The target was a DUF91 domain-containing protein from an archaeon.

Target sequence: MEQLLADIIENLKSIDIYKITHIQNETDFEKFVYNRLDEILDKKINLMTQSRTYKEGREVRPDIIIGKDDILIELKYDLKGINDIYRLYYQAVKYSKRANYALILCVHDPDEILLKNDIKDLESVEKVKLVHIY

Starting binder sequence: VSERVMRMYEDILELFKDMLPEEELEQFRREFQELVKNNKDGDEEAGEEGLLRLFFKYFRMYRERKEREERERRSQ

Predicted complex (target, then binder):
Amino acid sequence: MEQLLADIIENLKSIDIYKITHIQNETDFEKFVYNRLDEILDKKINLMTQSRTYKEGREVRPDIIIGKDDILIELKYDLKGINDIYRLYYQAVKYSKRANYALILCVHDPDEILLKNDIKDLESVEKVKLVHIY
Amino acid sequence: VSERVMRMYEDILELFKDMLPEEELEQFRREFQELVKNNKDGDEEAGEEGLLRLFFKYFRMYRERKEREERERRSQ
């Protein structure tokens, strides 16, 4: 599990989003990441995206689930302001308790919203790994 | 407030029961009650944003306390 987590993080860090012309929103980003993981993961490892049902208030789910809640991934394509940070913290605390091994926060933050708001402590939440996508 | 915002509030209370002293938890409850009073029209987006801001406020208080405790332990 530790080597698997390291391999996933290394692969995600290798993404150069500006060289990938078909990513224009969070949905495109989610599909790209899912397909990348599907290519690199052992086929015996369960890989799921959470289906977005538009049923109000019942389904707070991470974007990608690996195994049986072993590793969870939450994707943020383009942070815009402080409200996105508030939500990211809530999701970090909530999903890290669900994850059996780790929660990866995979964030494309071109306006440097995290830095501008002096956000340094997301990885201080237990099991949380922050991955920046440039 | 909407049913979604109330569920989020209940989830956050459960998270905070193990993290906040009773005094801070009571204050969090009071601030949420004021948020509900000020959101009589039931604007779900405004309610959710307000609740998330309260979560961040109290979570940061918790983190700052833990960082202070860690700093004091290491300075001994």
């Amino acid at each position: 599990m530790e080597q698997l987590l390291a391999d996933i993080i290394e692969n995600l860090k290798s993404i150069d989003i500006y060289k990938i012309t078909h990513i224009q929103n969070e949905t495109d980003f989610e599909k790209f990441v899912y397909n990348r993981l599907d290519e690199i993961l052992d086929k015996k490892i369960n890989l799921m995206t959470q289906s977005r049902t538009y049923k109000e208030g019942r389904e707070v789910r991470p974007d990608i689930i690996i195994g049986k809640d072993d590793i969870l991934i939450e994707l943020k394509y383009d942070l815009k302001g402080i409200n996105d940070i508030y939500r990211l913290y809530y999701q970090a605390v909530k999903y890290s308790k669900r994850a059996n091994y780790a929660l990866i926060l995979c964030v494309h933050d071109p306006d440097e919203i995290l830095l501008k708001n002096d956000i340094k402590d997301l990885e201080s939440v237990e099991k949380v790994k922050l991955v920046h996508i440039y | 407030v909407s049913e979604r915002v109330m569920r989020m509030y209940e989830d956050i209370l459960e998270l905070f029961k193990d993290m906040l002293p009773e005094e801070e938890l009571e204050q969090f409850r009071r601030e949420f009650q004021e948020l509900v009073k000020n959101n009589k029209d039931g604007d779900e987006e405004a309610g959710e944003e307000g609740l998330l801001r309260l979560f961040f406020k109290y979570f940061r208080m918790y983190r700052e306390r833990k960082e202070r405790e860690e700093r004091e332990r290491r300075s001994q």

All structures and binding outcomes described here were predicted by computation rather than measured.

## Step 1: D11Y/F56V/F59N

In the starting binder, the first lead, D11 formed a salt bridge with target K94, F56 lay against target Y86 and Y89, and F59 touched target Y89, V93 and V125. With D11Y/F56V/F59N, predicted binding was about unchanged, and the lead stayed. Y11 met target Y90 and K94, V56 kept only Y86, and N59 hydrogen-bonded to Y89. These gains may have offset the lost packing and salt bridge.

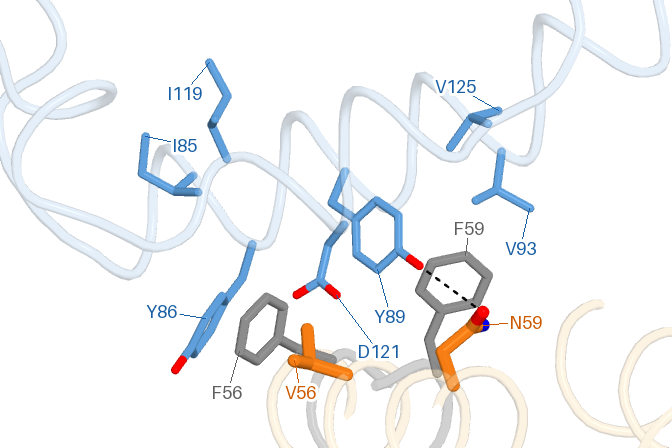
F56V/F59N, with old side chains in gray, new ones in orange, and target residues including Y86, Y89 and V93 in blue. Only one of the repeated predictions is pictured each time, with dashes for its possible hydrogen bonds; some don't hold up in repeat predictions, and the text doesn't count them.

## Step 2: M8W/L15W/E48W

Binder M8 touched target Y90, L15 touched target V93 and K97, and E48 paired with target R87. Owing to M8W/L15W/E48W, the complex was predicted to weaken greatly. The binder could not be placed reliably, perhaps because the interface lacked room for three tryptophans.

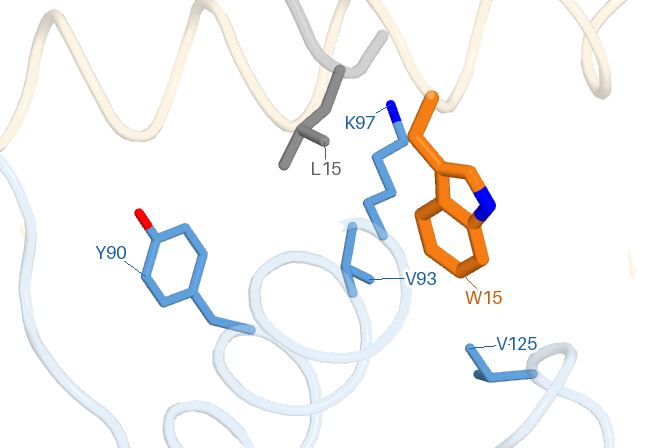
L15W beside target Y90, V93 and K97.

## Step 3: R4K/E44L/R53K

Binder R4 rested on target G57 and R53 on target Y86, while E44 had no stable partner. R4K/E44L/R53K did essentially nothing to predicted binding and was set aside. K53 still reached target Y86, as might be expected of another long, basic side chain, whereas neither K4 nor L44 engaged the target consistently.

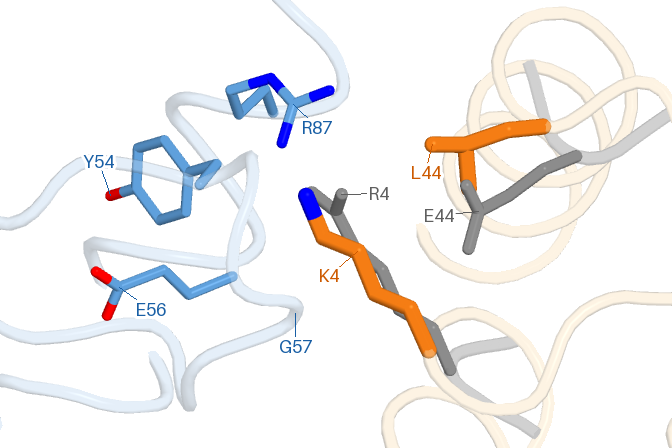
R4K/E44L with target E56, G57 and R87.

## Step 4: F59Y

F59Y added a hydroxyl to the binder ring that touched target Y89, V93 and V125. Predicted binding improved, and the variant became the current lead. Y59 remained against target Y89 and V93 with no new hydrogen bond, so the contacts did not explain the gain.

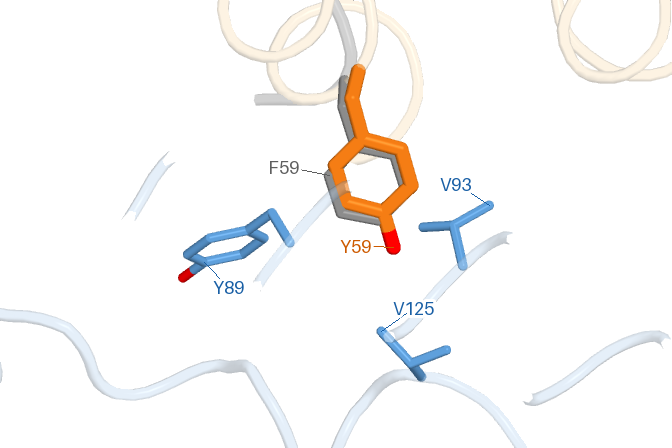
F59Y beside target Y89, V93 and V125.

## Step 5: R7D/F55M/R63Q

Binder F55 sat among target Y89, Y90 and V93, while R7 and R63 grazed target R58 and S124, respectively. Owing to R7D/F55M/R63Q, the modelled complex weakened sharply. M55 missed target V93, D7 had no stable partner, and Q63 made only glancing contact. Losing the aromatic ring was a plausible cause, although the three effects could not be separated.

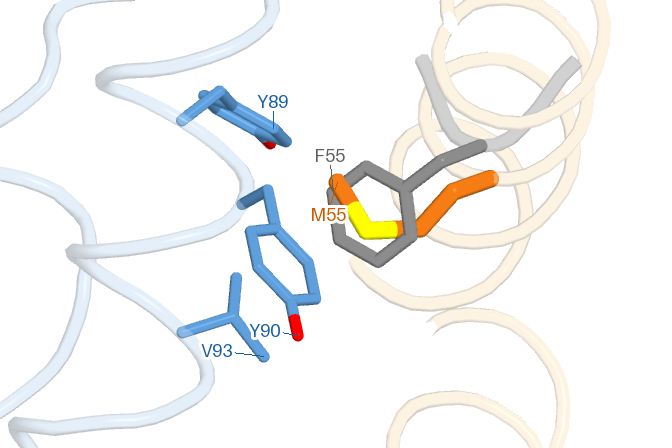
F55M among target Y89, Y90 and V93.

## Step 6: E49N/R53K

Binder E49 hydrogen-bonded to target N83, and R53 lay against target Y86. The predicted effect of E49N/R53K was to improve binding, and both edits were carried forward. N49 touched target N83 without the hydrogen bond, K53 kept Y86, and binder L52 now reached Y86 too. The shorter side chains may together have let the binder's third helix settle more snugly.

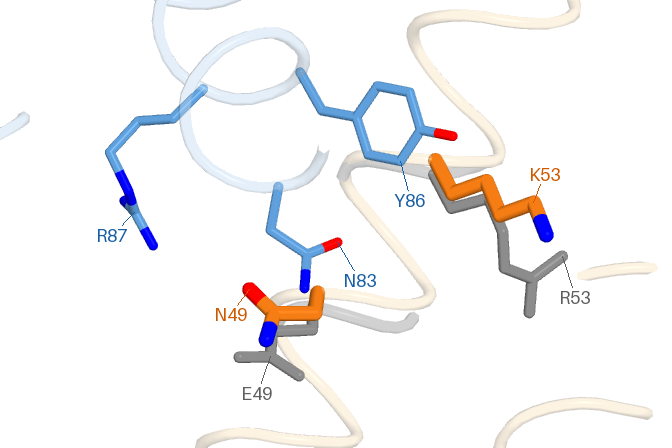
E49N/R53K near target N83, Y86 and R87.

## Step 7: R4M/L15I/F55S

Binder R4 lay near the like-charged target R87, L15 spanned target Y90, V93, K94 and K97, and F55 met target Y89, Y90 and V93. For R4M/L15I/F55S, the prediction was much weaker binding than for the current lead. I15 reached only the two target lysines, and neither M4 nor S55 held a contact. The lost hydrophobic packing probably outweighed any relief of charge repulsion.

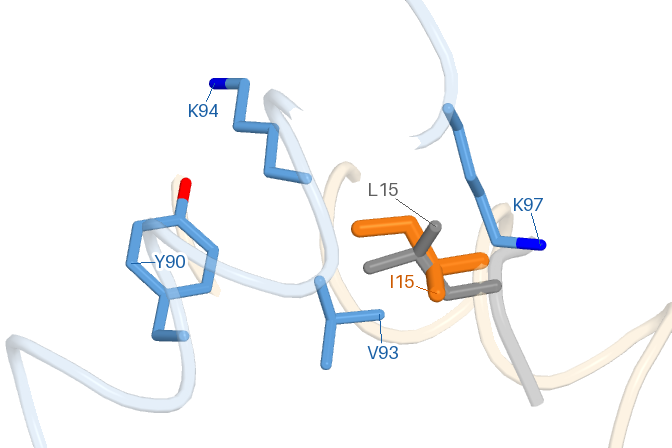
L15I with target Y90, V93, K94 and K97.

## Step 8: E3R/E48M

Binder E3 had no regular partner, while E48 formed a salt bridge with target R87. After E3R/E48M, the modelled complex held about as well as before, and neither edit was kept. R3 found no partner and M48 only brushed target R87, suggesting that this salt bridge was dispensable.

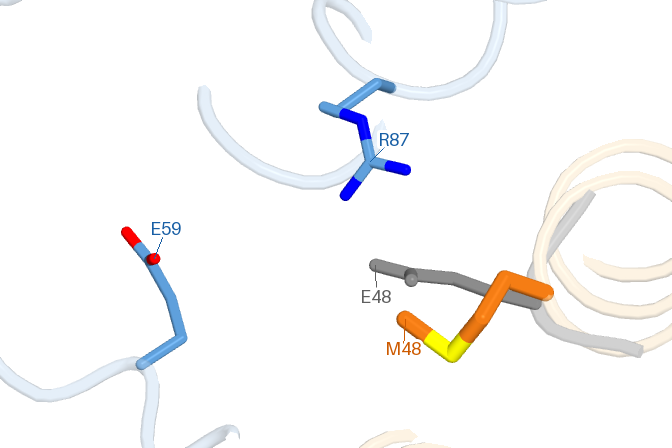
E48M near target E59 and R87.

## Step 9: I12L/E48A/N49S

Binder I12, E48 and N49 contacted target Y90, R87 and N83, respectively. I12L/E48A/N49S greatly reduced predicted binding. L12 kept its contact, but A48 lost target R87, S49 scarcely reached N83, and the binder shifted, its M8 leaving target Y90. Shortening two neighbors at once may have removed support that positioned the binder.

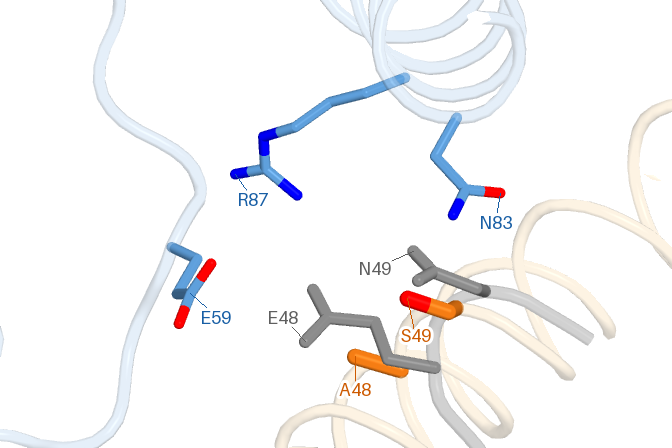
E48A/N49S near target N83 and R87.

## Step 10: F55I

F55I replaced only the binder ring lying among target Y89, Y90 and V93. Predicted binding fell far below that of the current lead. I55 touched target Y90 alone. Hydrophobicity was apparently not enough, since a short, branched side chain could not cover the same surface as a flat ring.

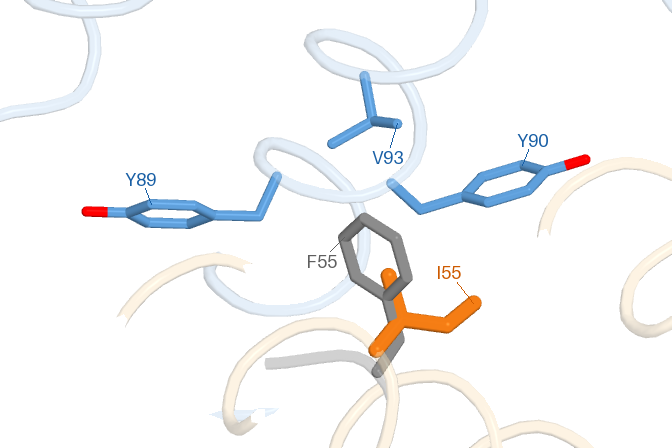
F55I among target Y89, Y90 and V93.

## Step 11: L52D

Binder L52 nestled against target Y86, R87 and Y90. Owing to L52D, the complex was predicted to weaken severely, and no reliable binding arrangement emerged. Burying a carboxylate between two tyrosines probably cost more in lost hydration than the nearby arginine could repay.

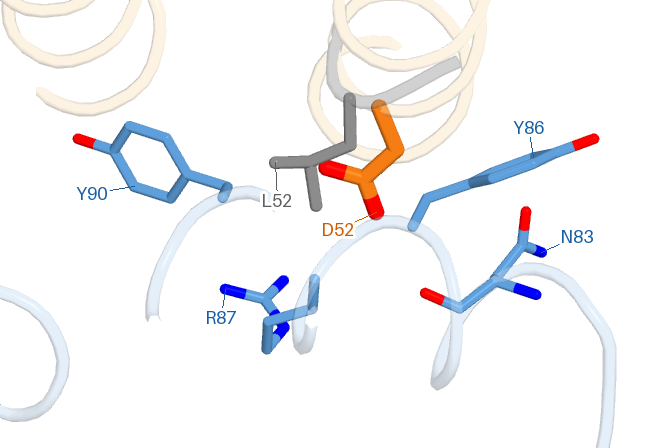
L52D, overlaid on the earlier design's pose, with target Y86, R87 and Y90.

## Step 12: L52A

L52A shortened the same binder leucine between target Y86, R87 and Y90. It made essentially no difference to predicted binding, and the current lead kept leucine. A52 still touched target Y86 and R87, and binder N49 gained a hydrogen bond to R87. The position thus seemed to tolerate lost bulk far better than a negative charge.

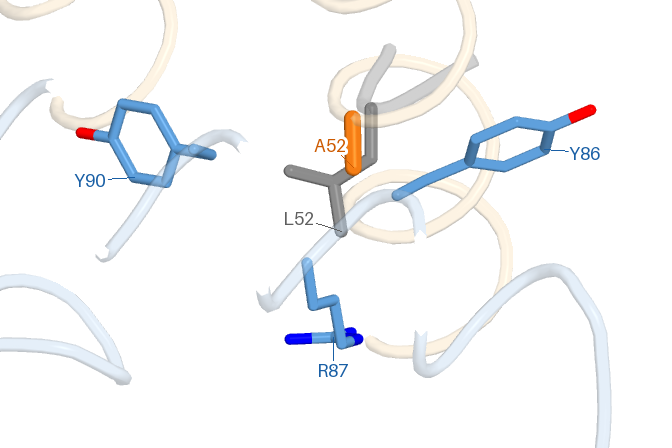
L52A beside target Y86, R87 and Y90.

## Step 13: E3R/R7N/V36L

In the current lead, E3, R7 and V36 all lacked stable target contacts. With E3R/R7N/V36L, predicted binding improved, and all three edits were adopted. R3 formed a salt bridge with target E56, N7 grazed target R58, and L36 stayed off the interface. Binder D11 also gained a hydrogen bond to target Y90, and binder R4 no longer lay close to target R87. Better charge matching along the first helix may have helped, though E3R had formed no such bridge in step 8.

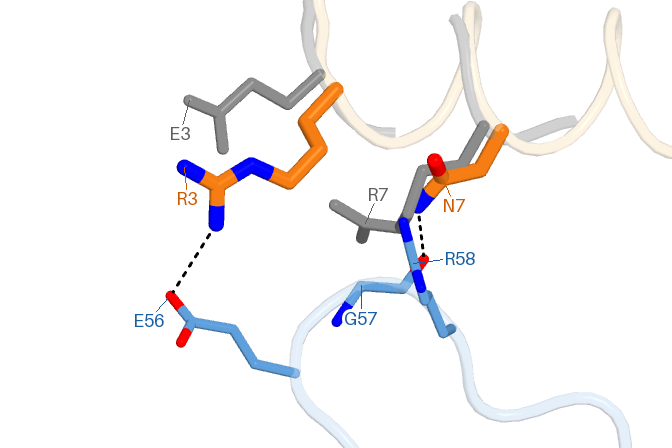
E3R/R7N near target E56, G57 and R58.

## Step 14: M19Q

Binder M19 lightly touched target V93 and K97. Owing to M19Q, the modelled complex weakened. Q19 grazed only K97, binder L15 lost target V93, and binder D11 exchanged its hydrogen bond to target Y90 for a salt bridge with target R58. Methionine may have supported the neighboring nonpolar packing better than the polar amide did.

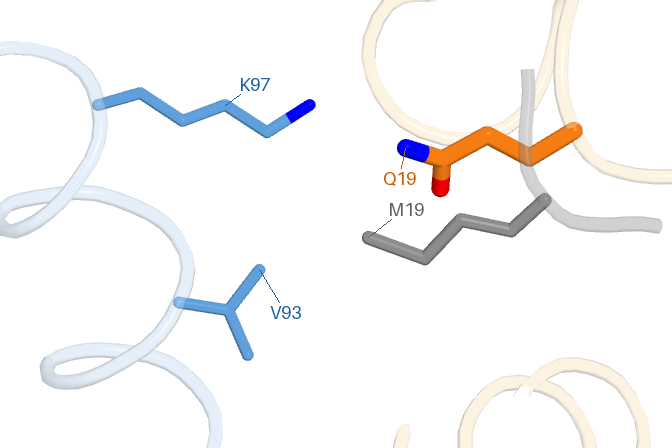
M19Q beside target V93 and K97.

## Step 15: L15G

L15G removed the binder side chain spanning target Y90, V93, K94 and K97. Its predicted effect was a large reduction in binding. G15 made no lasting contact, and a new one between binder F56 and target I119 evidently did not compensate. Glycine's flexibility may also have loosened the first helix.

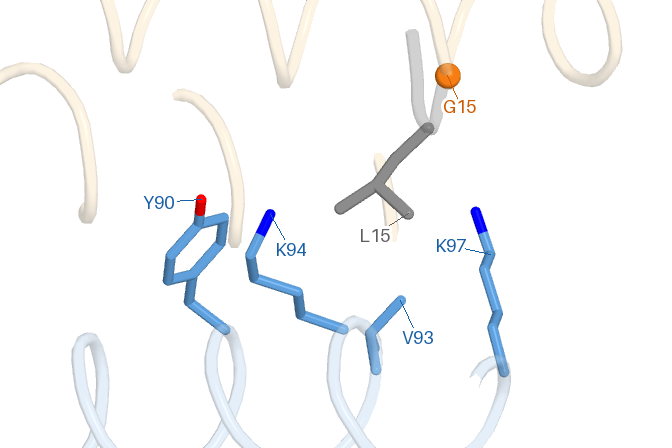
L15G with target Y90, V93, K94 and K97.

## Step 16: F55Y

F55Y added a hydroxyl to the binder ring contacting target Y89, Y90 and V93. The prediction was far weaker binding relative to the current lead. Y55 kept both target tyrosines but lost V93. Unlike position 59, this site seemed too tight or too nonpolar for a hydroxyl.

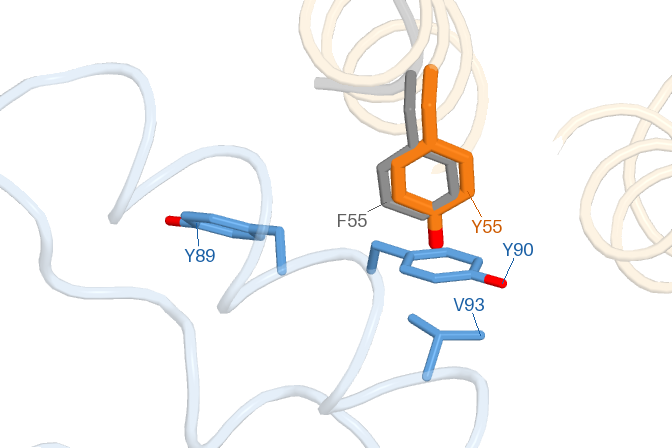
F55Y among target Y89, Y90 and V93.

## Step 17: E48D/N49R/F55Y

Binder E48 paired with target R87, N49 touched target N83, and F55 met target Y89, Y90 and V93. Owing to E48D/N49R/F55Y, the modelled complex weakened greatly. D48 and R49 preserved their partners, while Y55 again missed target V93. Judging from step 16, F55Y could have accounted for the loss.

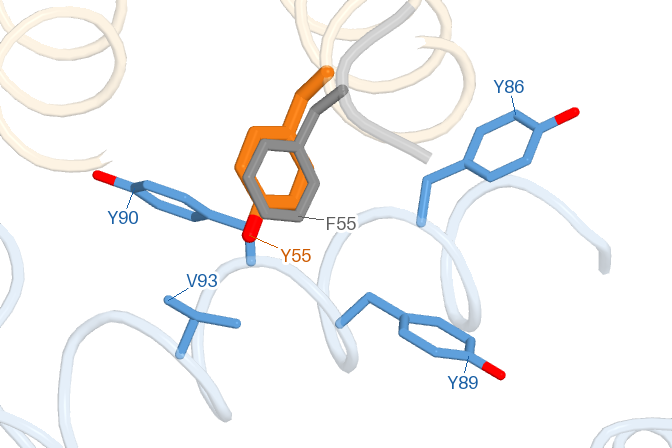
F55Y with target Y86, Y89, Y90 and V93.

## Step 18: F55Y/F56L/R63K

Binder F55 lay on target Y89, Y90 and V93, F56 on target Y86 and Y89, and R63 on target D121. F55Y/F56L/R63K sharply reduced predicted binding. Y55 and L56 retained those partners, while K63 left target D121 and brushed S124. Because V93 was retained here, the hydroxyl itself seemed a likelier problem than that one contact, though the other edits may have contributed.

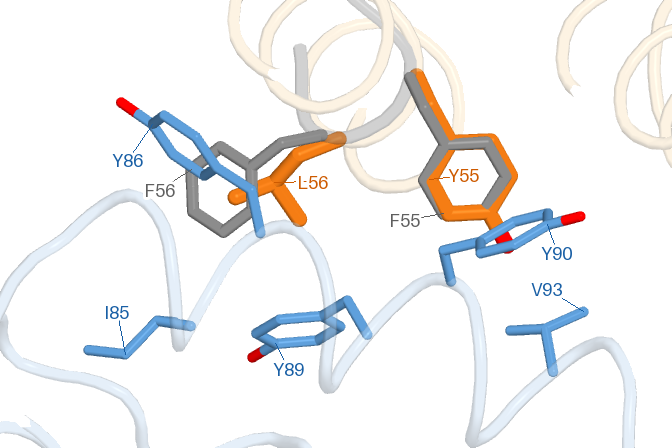
F55Y/F56L beside target Y86, Y89, Y90 and V93.

## Step 19: D11T/L15V

Binder D11 hydrogen-bonded to target Y90 and paired with K94, while binder L15 touched both, along with target V93 and K97. With D11T/L15V, predicted binding weakened relative to the current lead. T11 touched the same partners without either polar bond, and V15 reached only target K97. Either loss could have been responsible.

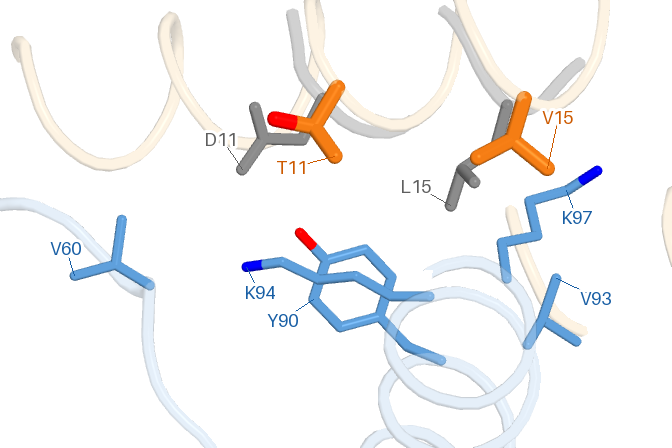
D11T/L15V with target Y90, V93, K94 and K97.

## The final design

The best design came from step 13 and carried E3R/R7N/V36L/E49N/R53K/F59Y. Its interface was modelled with confidence, and its predicted binding was far better than that of the starting binder.

Final binder sequence: VSRRVMNMYEDILELFKDMLPEEELEQFRREFQELLKNNKDGDEEAGENGLLKLFFKYYRMYRERKEREERERRSQ

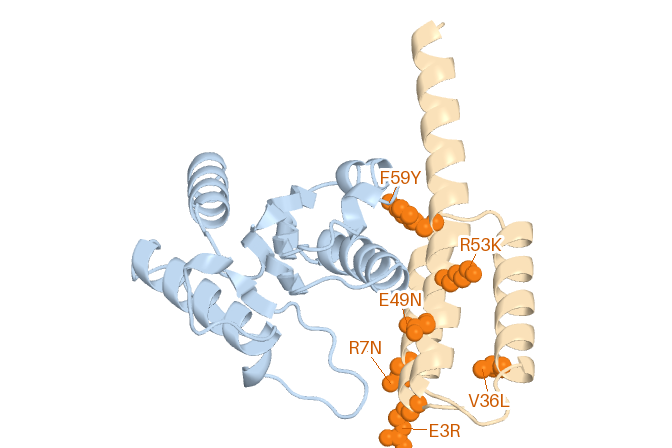
The final complex, with the target in pale blue, the binder in pale orange, and side chains that differ from the start as orange spheres.

The predictions favored a binder that covered target Y86, Y89, Y90 and V93 with well-fitted hydrophobic side chains. Binder position 55 called for phenylalanine and position 15 for the reach of leucine, with methionine preferred to glutamine at 19. Position 52 accepted leucine or alanine, and 59 did better with tyrosine than phenylalanine. Around this core, the favored design paired binder R3, D11, E48 and R60 with target E56, K94, R87 and D121, respectively, although no edit tested any of these salt bridges alone.

The predictions argued against isoleucine or tyrosine at binder position 55, a negative charge at 52 and removal of the side chain at 15. They also disfavored the combinations that introduced several tryptophans or trimmed positions 48 and 49 together.